The target is a phosphoesterase from Eubacteriales.

Target sequence: MNVLVVSDTHGRIEPVVRYMLQNERLFDKVFHLGDHYKDALAIASATGREVIGIKGNCDPYADVSEDKLIDIEGKKILITHGHLYGVKYSLLRLHLHALENGLDMICFGHTHVATQTFEDGVMLFNPGSASEPRIGGYPSIGLVSISERGIFTTLIPLLQTQSSD

Starting minibinder: QEEGEVTAEEAEELLERMEEVIREFPPESPDFAEANQQIMRGLLGDDSPEQREKMRERLLELSPEDLEEVGEFFLEALEANIEFIREQLAQ

Predicted complex (target, then binder):
């Protein structure tokens, strides 16, 4: 199963929508990791695709969970924005949480820095910000293969159409 | 070895093919080098020899059928990324 993982859109969804409409057959599910949950709703409306969303630190009163546990093909996946785990300081809390709960993967956001680690059988994955990358590179989203064979990730840079050449 | 285990050579061949596809991405824009580095980080993590070796070890644990399926996932994703980028630059 292929999953598109989107985070930290901050009201700018157009490149994500464009990718989704152009590549409808590359993914089966879409996760939105917060900031903002209403962007998940807007993406779903614009594409006709279901988007599984959570709230971030910028919308603490959104009527949706902060965390969701999702089972895919025998893998246990947590999606979280990550701000409640202190991810700007360390990934240790996320890693320990995954081990304590037998999770195979945690998808997180908040840092606006694309990150992938695989240690102790646990994948920690941040697709970066779809609109506001923190240091270097382009806005990005993730594409993830989840199955009994394992979890494999890649990033999709979102280039601007109005290039400065 | 289709009926047995993935060999070190087969795992390395897949990694080299993915790296080659990324490097052959059209150079029409000076921004492609940065995009290629982002794609490699998504694939391997922090884009270090250590992370590349960890990925190779994970590929060695697969059956030959599973290696083929993982390879198709990566190569199809890479080709779609390239086409998406080309269309952004062409318009």
């Amino acid at each position: 199963m292929n999953v598109l993982v989107v985070s930290d859109t901050h009201g700018r969804i157009e490149p994500v929508v464009r990718y989704m409409l152009q590549n409808e057959r590359l993914f089966d599910k879409v996760f939105h990791l917060g900031d903002h949950y209403k962007d998940a709703l807007a993406i779903a409306s614009a594409t006709g695709r279901e988007v599984i969303g959570i709230k971030g630190n910028c919308d603490p009163y959104a009527d949706v969970s902060e965390d969701k546990l999702i089972d895919i093909e025998g893998k246990k996946i947590l999606i979280t924005h990550g701000h409640l785990y202190g991810v700007k300081y360390s990934l240790l809390r996320l890693h320990l949480h995954a081990l304590e709960n037998g999770l195979d993967m945690i998808c997180f956001g908040h840092t606006h820095v694309a990150t992938q680690t695989f240690e102790d059988g646990v994948m920690l994955f941040n697709p970066g910000s779809a609109s506001e990358p923190r240091i270097g590179g382009y806005p990005s989203i993730g594409l993830v293969s989840i199955s009994e064979r394992g979890i494999f990730t890649t990033l999709i840079p979102l280039l601007q159409t109005q290039s400065s050449d | 070895q289709e009926e047995g285990e993935v060999t070190a050579e087969e795992a390395e061949e897949l990694l080299e093919r993915m790296e080659e596809v990324i490097r052959e991405f059209p150079p029409e824009s000076p921004d492609f080098a940065e995009a290629n580095q982002q794609i490699m980080r998504g694939l391997l993590g922090d884009d270090s020899p250590e992370q590349r070796e960890k990925m190779r070890e994970r590929l060695l644990e697969l059956s030959p059928e599973d290696l083929e399926e993982v390879g198709e996932f990566f190569l199809e994703a890479l080709e779609a990324n390239i086409e998406f980028i080309r269309e952004q630059l062409a318009q």

Every structure and outcome here is a computer prediction, and none has been measured.

Step 1. What does D31L + R58I do to the starting design? Binder D31 hydrogen-bonds to and rests on target Y138, while binder R58 lies against target F118 and F152 and hydrogen-bonds to the I151 backbone.

Result: The pair is predicted to diminish binding. L31 has no steady partner, and I58 keeps only F152, probably because isoleucine lacks arginine's reach and polar tip.

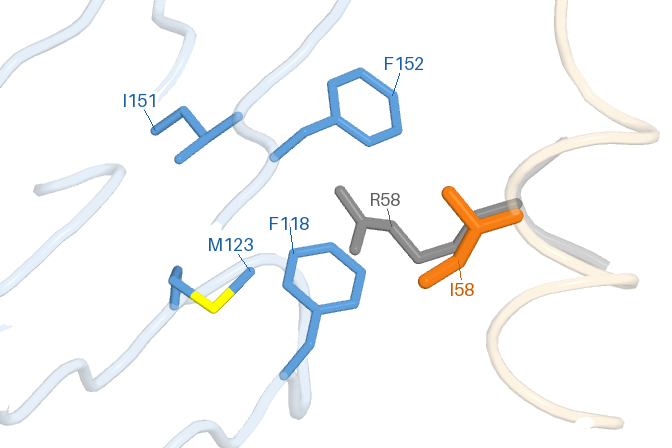
R58I near target F118, I151 and F152, with the old side chain gray, the new one orange and target residues blue. Each close-up shows one of several predicted models, with close polar atoms joined by dashes; some don't hold up in repeat predictions, and the text doesn't count them.

Step 2. What about D31L alone, replacing the aspartate that bonds to target Y138?

Result: The swap is predicted to be neutral and is not kept. L31 loses Y138, so that contact seems dispensable, which points to R58I as the cost in step 1.

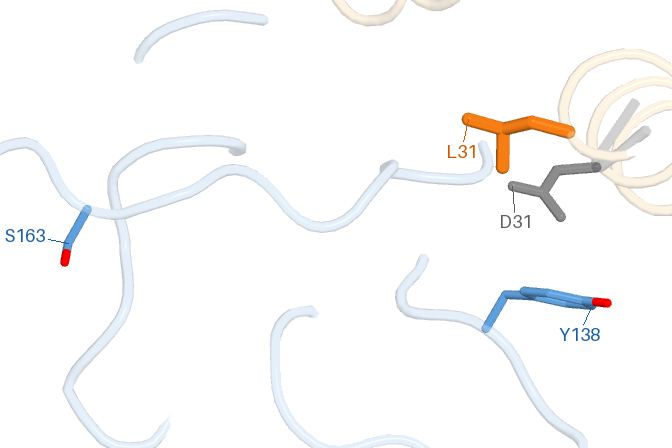
D31L near target Y138 and S163.

Step 3. How does G42S + F74M fare? Binder G42 hydrogen-bonds through its backbone to target T153, and binder F74 leans on target F152.

Result: The design ranks lower. S42 loses the bond and only grazes target Q116, while M74 still meets F152. Serine may crowd a close backbone approach, or methionine may fit less well than a ring.

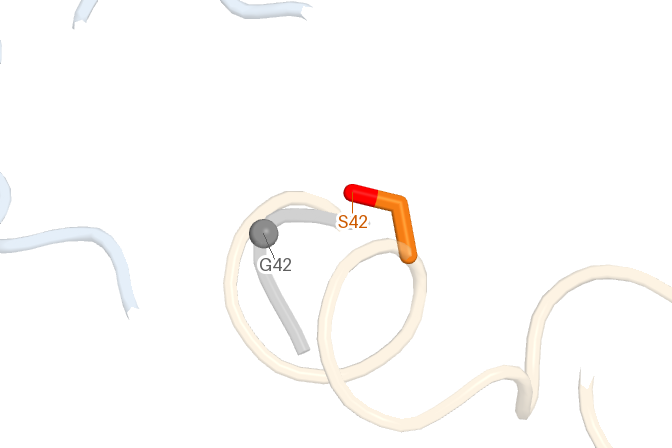
G42S, with the old binder laid onto the new pose and no target residue near enough to draw.

Step 4. What follows from D31A + F73M? Binder D31 engages target Y138, and binder F73 spreads across target N2, L143, V144, S145 and F152.

Result: This design is far less likely to bind, by the model. A31 just brushes Y138 and L159, and M73 retains only S145. Since position 31 tolerated leucine, losing the broad ring at 73 is the likelier cause, though it is not tested alone.

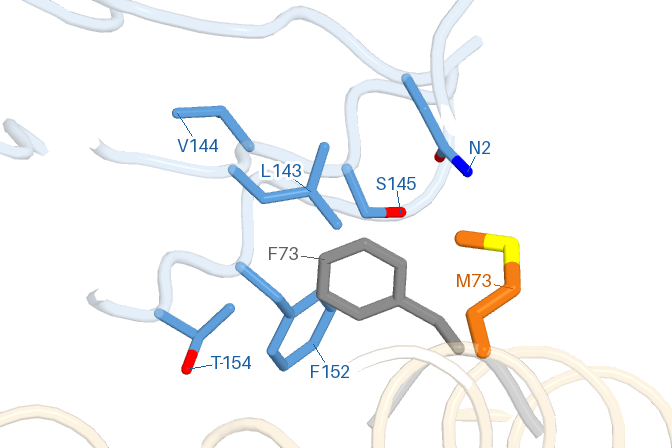
F73M among target N2, L143, V144, S145, F152 and T154.

Step 5. What is the effect of D66M + E69R? Both binder acids form salt bridges with target R149.

Result: The change is predicted to be deleterious. M66 still touches R149, R69 has no lasting contact, and both bridges are gone. A positive charge near the target's arginine plausibly adds repulsion.

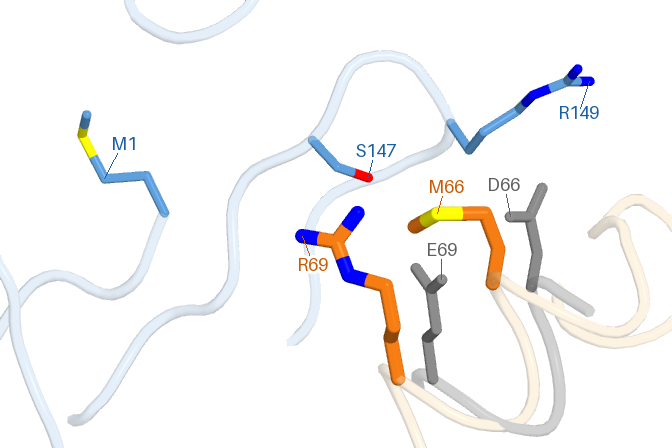
D66M + E69R near target R149.

Step 6. How does R58E + F84M compare? Binder R58 meets target F118, I151 and F152, and binder F84 covers target R18, Y19, Q22 and L158.

Result: It ranks lower. E58 hardly reaches the two phenylalanines and loses the I151 bond, while M84 keeps only R18 and Y19. Both sites lose coverage, so either could be responsible.

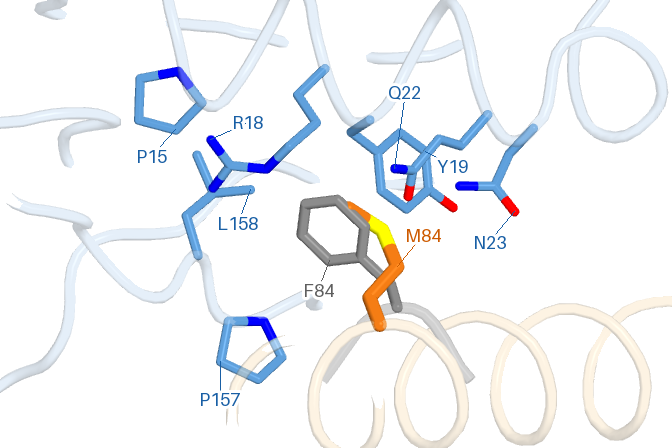
F84M near target R18, Y19, Q22 and L158.

Step 7. What happens with I39M, where the binder's isoleucine sits against target P157?

Result: The swap is predicted to boost binding, and this design becomes the current lead. M39 has the same partner, so the contacts do not explain the gain. An unbranched, flexible chain may settle more easily against proline.

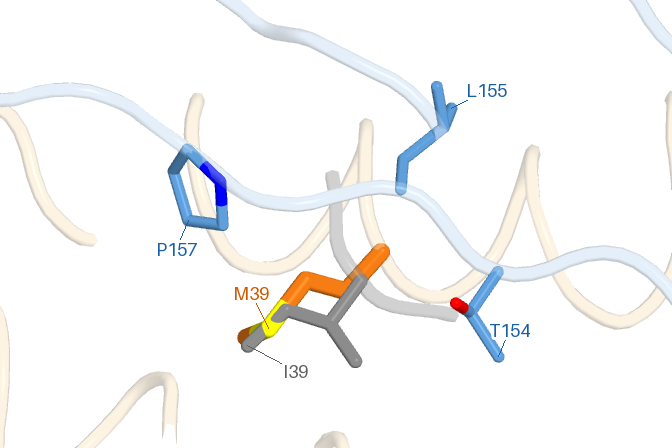
I39M near target T154, L155 and P157.

Step 8. What does V70I do to the current lead? Binder V70 nestles against target R149 and F152.

Result: Binding is predicted to diminish. I70 keeps both partners, but binder E69 loses R149 and binder F73 loses V144 and F152. The extra methyl group may displace its neighbors along the helix.

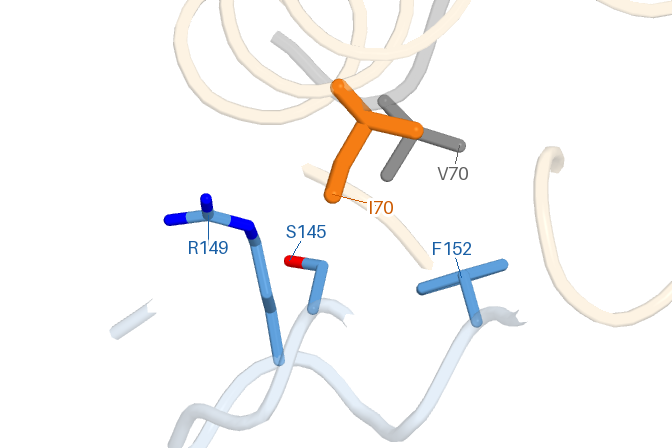
V70I near target S145, R149 and F152.

Step 9. Where does Q38M + F73H rank? Binder Q38 hydrogen-bonds to the backbone of target Y138 and also touches S140 and L155. Binder F73 covers the target patch around L143 and F152.

Result: It ranks below the current lead. M38 gives up the bond and adds P157. H73 hydrogen-bonds to target N2 but leaves the rest of the patch. As in step 4, this suggests a need for phenylalanine at 73, though Q38M may contribute.

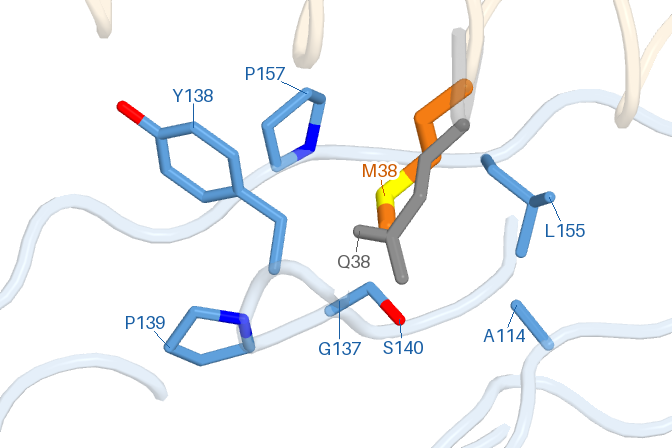
Q38M near target Y138, S140, L155 and P157.

Step 10. What comes of Q37S + D46I? Binder Q37 has no steady target partner, and D46, in a binder loop, only grazes target Q116.

Result: The design is more likely to bind, by the model, and becomes the current lead. S37 has no steady partner either, while I46 rests on target A114, a nonpolar match that may help. The binder also shifts: its D31, E34 and A35 stop resting on target Y138, its V6 reaches Y138 and L159, and its E5 reaches Q162. Neither swap can be credited alone.

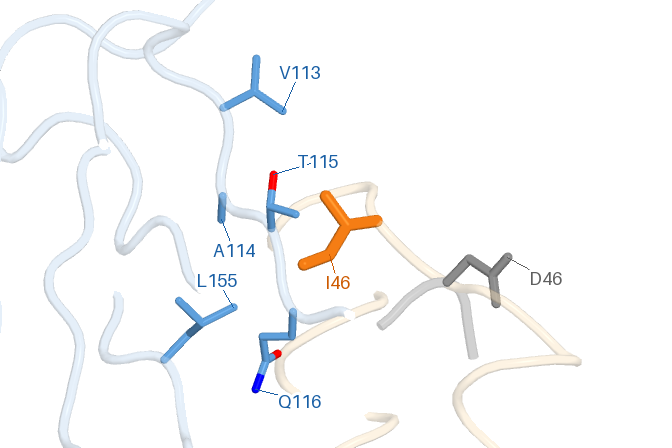
D46I near target V113, A114 and Q116, with the old binder laid onto the new pose.

Step 11. How does E76N fare, at a binder helix position that only brushes target L26?

Result: It is predicted to be strongly deleterious. N76 brushes L26 too, but the binder moves, and its E5 and V6 lose the contacts they just gained. The local contacts do not explain this, although asparagine's poor fit in helices might.

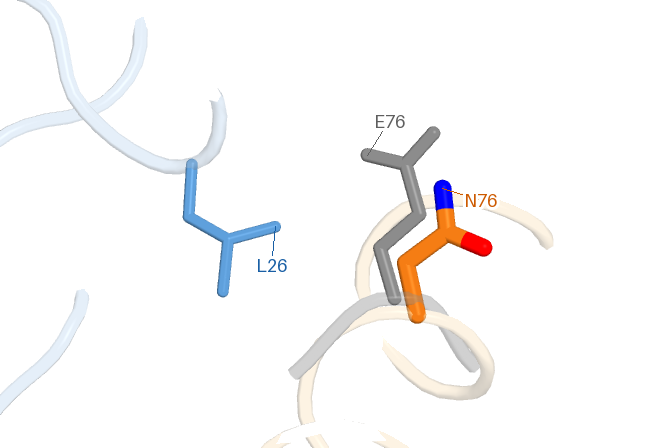
E76N beside target L26.

Step 12. What does R41E + N81S bring? Binder R41 lies against target Q116 and hydrogen-bonds to its backbone, and binder N81 touches target I156.

Result: The pair is predicted to be beneficial and joins the current lead. E41 hydrogen-bonds to Q116, and S81 only skims I156 and P157. Binder L43 trades target P157 for a backbone bond with Y138, while binder L44 picks up P157. Shorter side chains may let the helices reseat, but their separate effects are unknown.

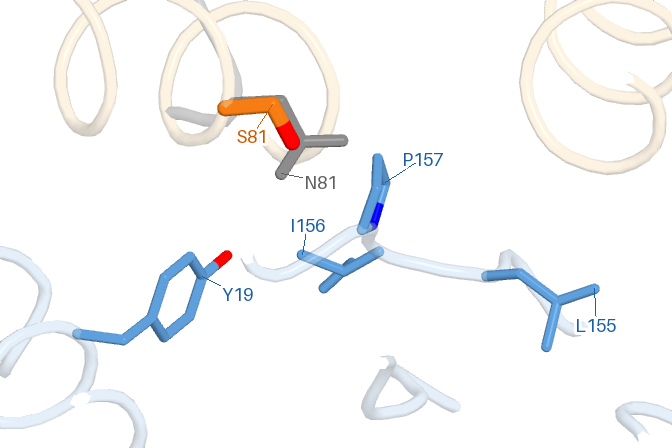
N81S near target Y19, L155, I156 and P157.

Step 13. What about E5Y + V6H in the binder's opening loop? E5 touches target Q162, while V6 meets target Y138, L159 and T161 and pairs its backbone with Q160 and Q162.

Result: The ranking is essentially unchanged, and the current lead stays. Y5 spreads over Q160 to Q162, but H6 loses T161 and the Q162 bond. Gains and losses may cancel.

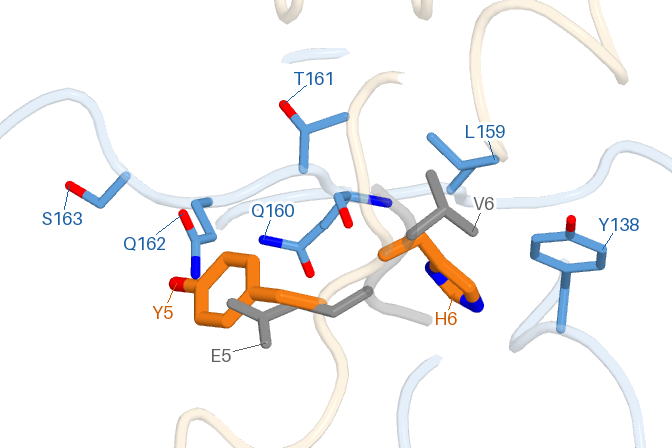
E5Y + V6H along target Y138 and L159 to S163.

Step 14. How does L59I + E87G compare? Binder L59 rests on target F152, and binder E87 on target Q22.

Result: The pair is predicted to be neutral and is set aside. I59 keeps F152 and G87 loses Q22, while binder D66 and V70 gain contacts with target R149. The Q22 contact may be minor, or its loss offset.

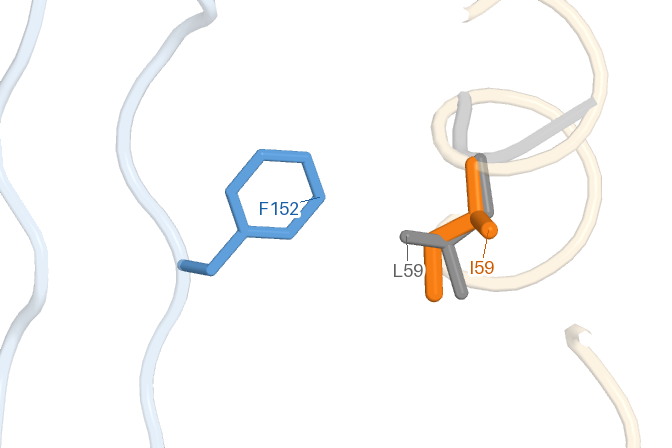
L59I beside target F152.

Step 15. What happens with E76W, replacing the binder glutamate that skims target L26?

Result: It ranks level with the current lead and is not adopted. W76 lies against target R25 and L26 with no predicted benefit. Losing the charge is evidently tolerable, so the drop in step 11 seems specific to asparagine.

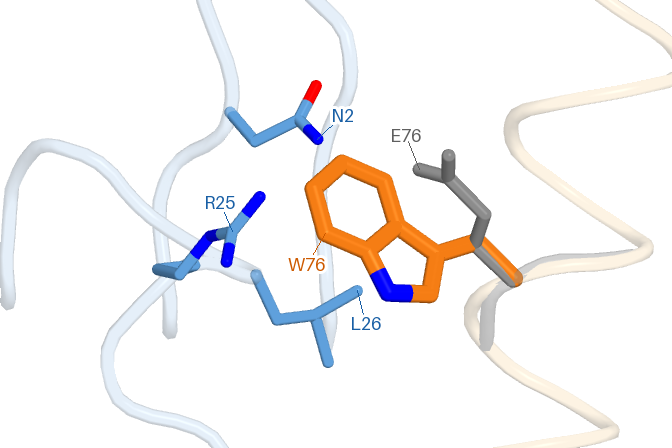
E76W near target N2, R25 and L26.

Step 16. What is the effect of L14Y, where the binder's leucine touches target L159?

Result: Predicted binding holds steady, and the current lead stays. Y14 keeps L159 and both touches and hydrogen-bonds to target Y138. The new bond may do little more than replace one to water.

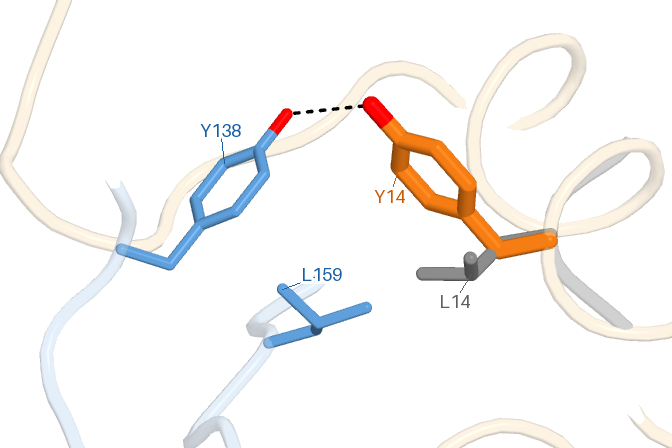
L14Y near target Y138 and L159.

Step 17. How does L44I fare? Binder L44 sits among target Y138, S140, L155 and P157.

Result: The design is about as likely to bind, by the model, and the swap is not kept. I44 loses Y138 but holds the others, suggesting that either nonpolar shape serves.

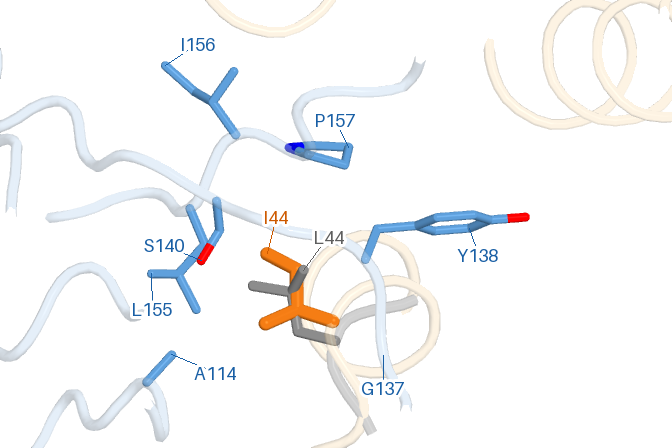
L44I among target Y138, S140, L155 and P157.

The best design overall comes from step 12. It carries Q37S + I39M + R41E + D46I + N81S and ranks far higher than the start, with a confidently predicted interface.

Final minibinder: QEEGEVTAEEAEELLERMEEVIREFPPESPDFAEANSQMMEGLLGIDSPEQREKMRERLLELSPEDLEEVGEFFLEALEASIEFIREQLAQ

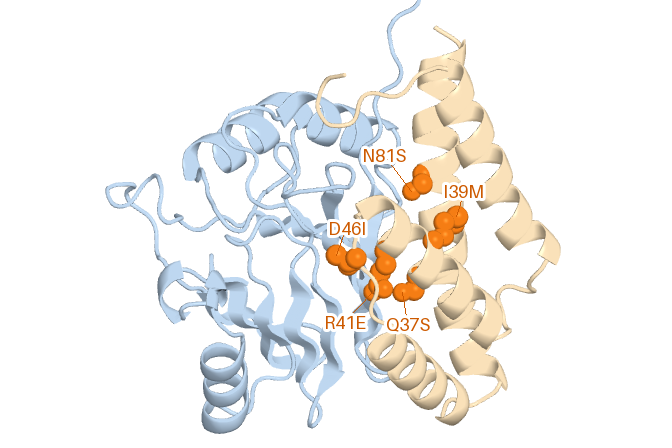
The final complex, with the target pale blue, the binder pale orange and side chains that differ from the start as orange spheres.

The predictions favor broad nonpolar cover of the target's strands around F152, supplied by binder F73, F74, V70 and L59. They also favor arginine at binder 58 to reach target F118 and I151, acids at 66 and 69 near target R149, and phenylalanine at 84 over target R18 and Y19. Much of this evidence comes from paired swaps.

On the neighboring surface, binder M40 and L44 cover target L155 and P157, I46 meets A114, and polar S37 and E41 bond to Q116. The binder's opening loop pairs with the backbone of target Q160 and Q162. Methionine is favored over isoleucine at binder 39, though it has no steady contact in the final pose.

The predictions argue against replacing F73 or R58, enlarging V70 to isoleucine, putting asparagine at 76, or swapping away both acids beside target R149. Larger rings at binder positions 5, 14 and 76 add contacts without improving predicted binding.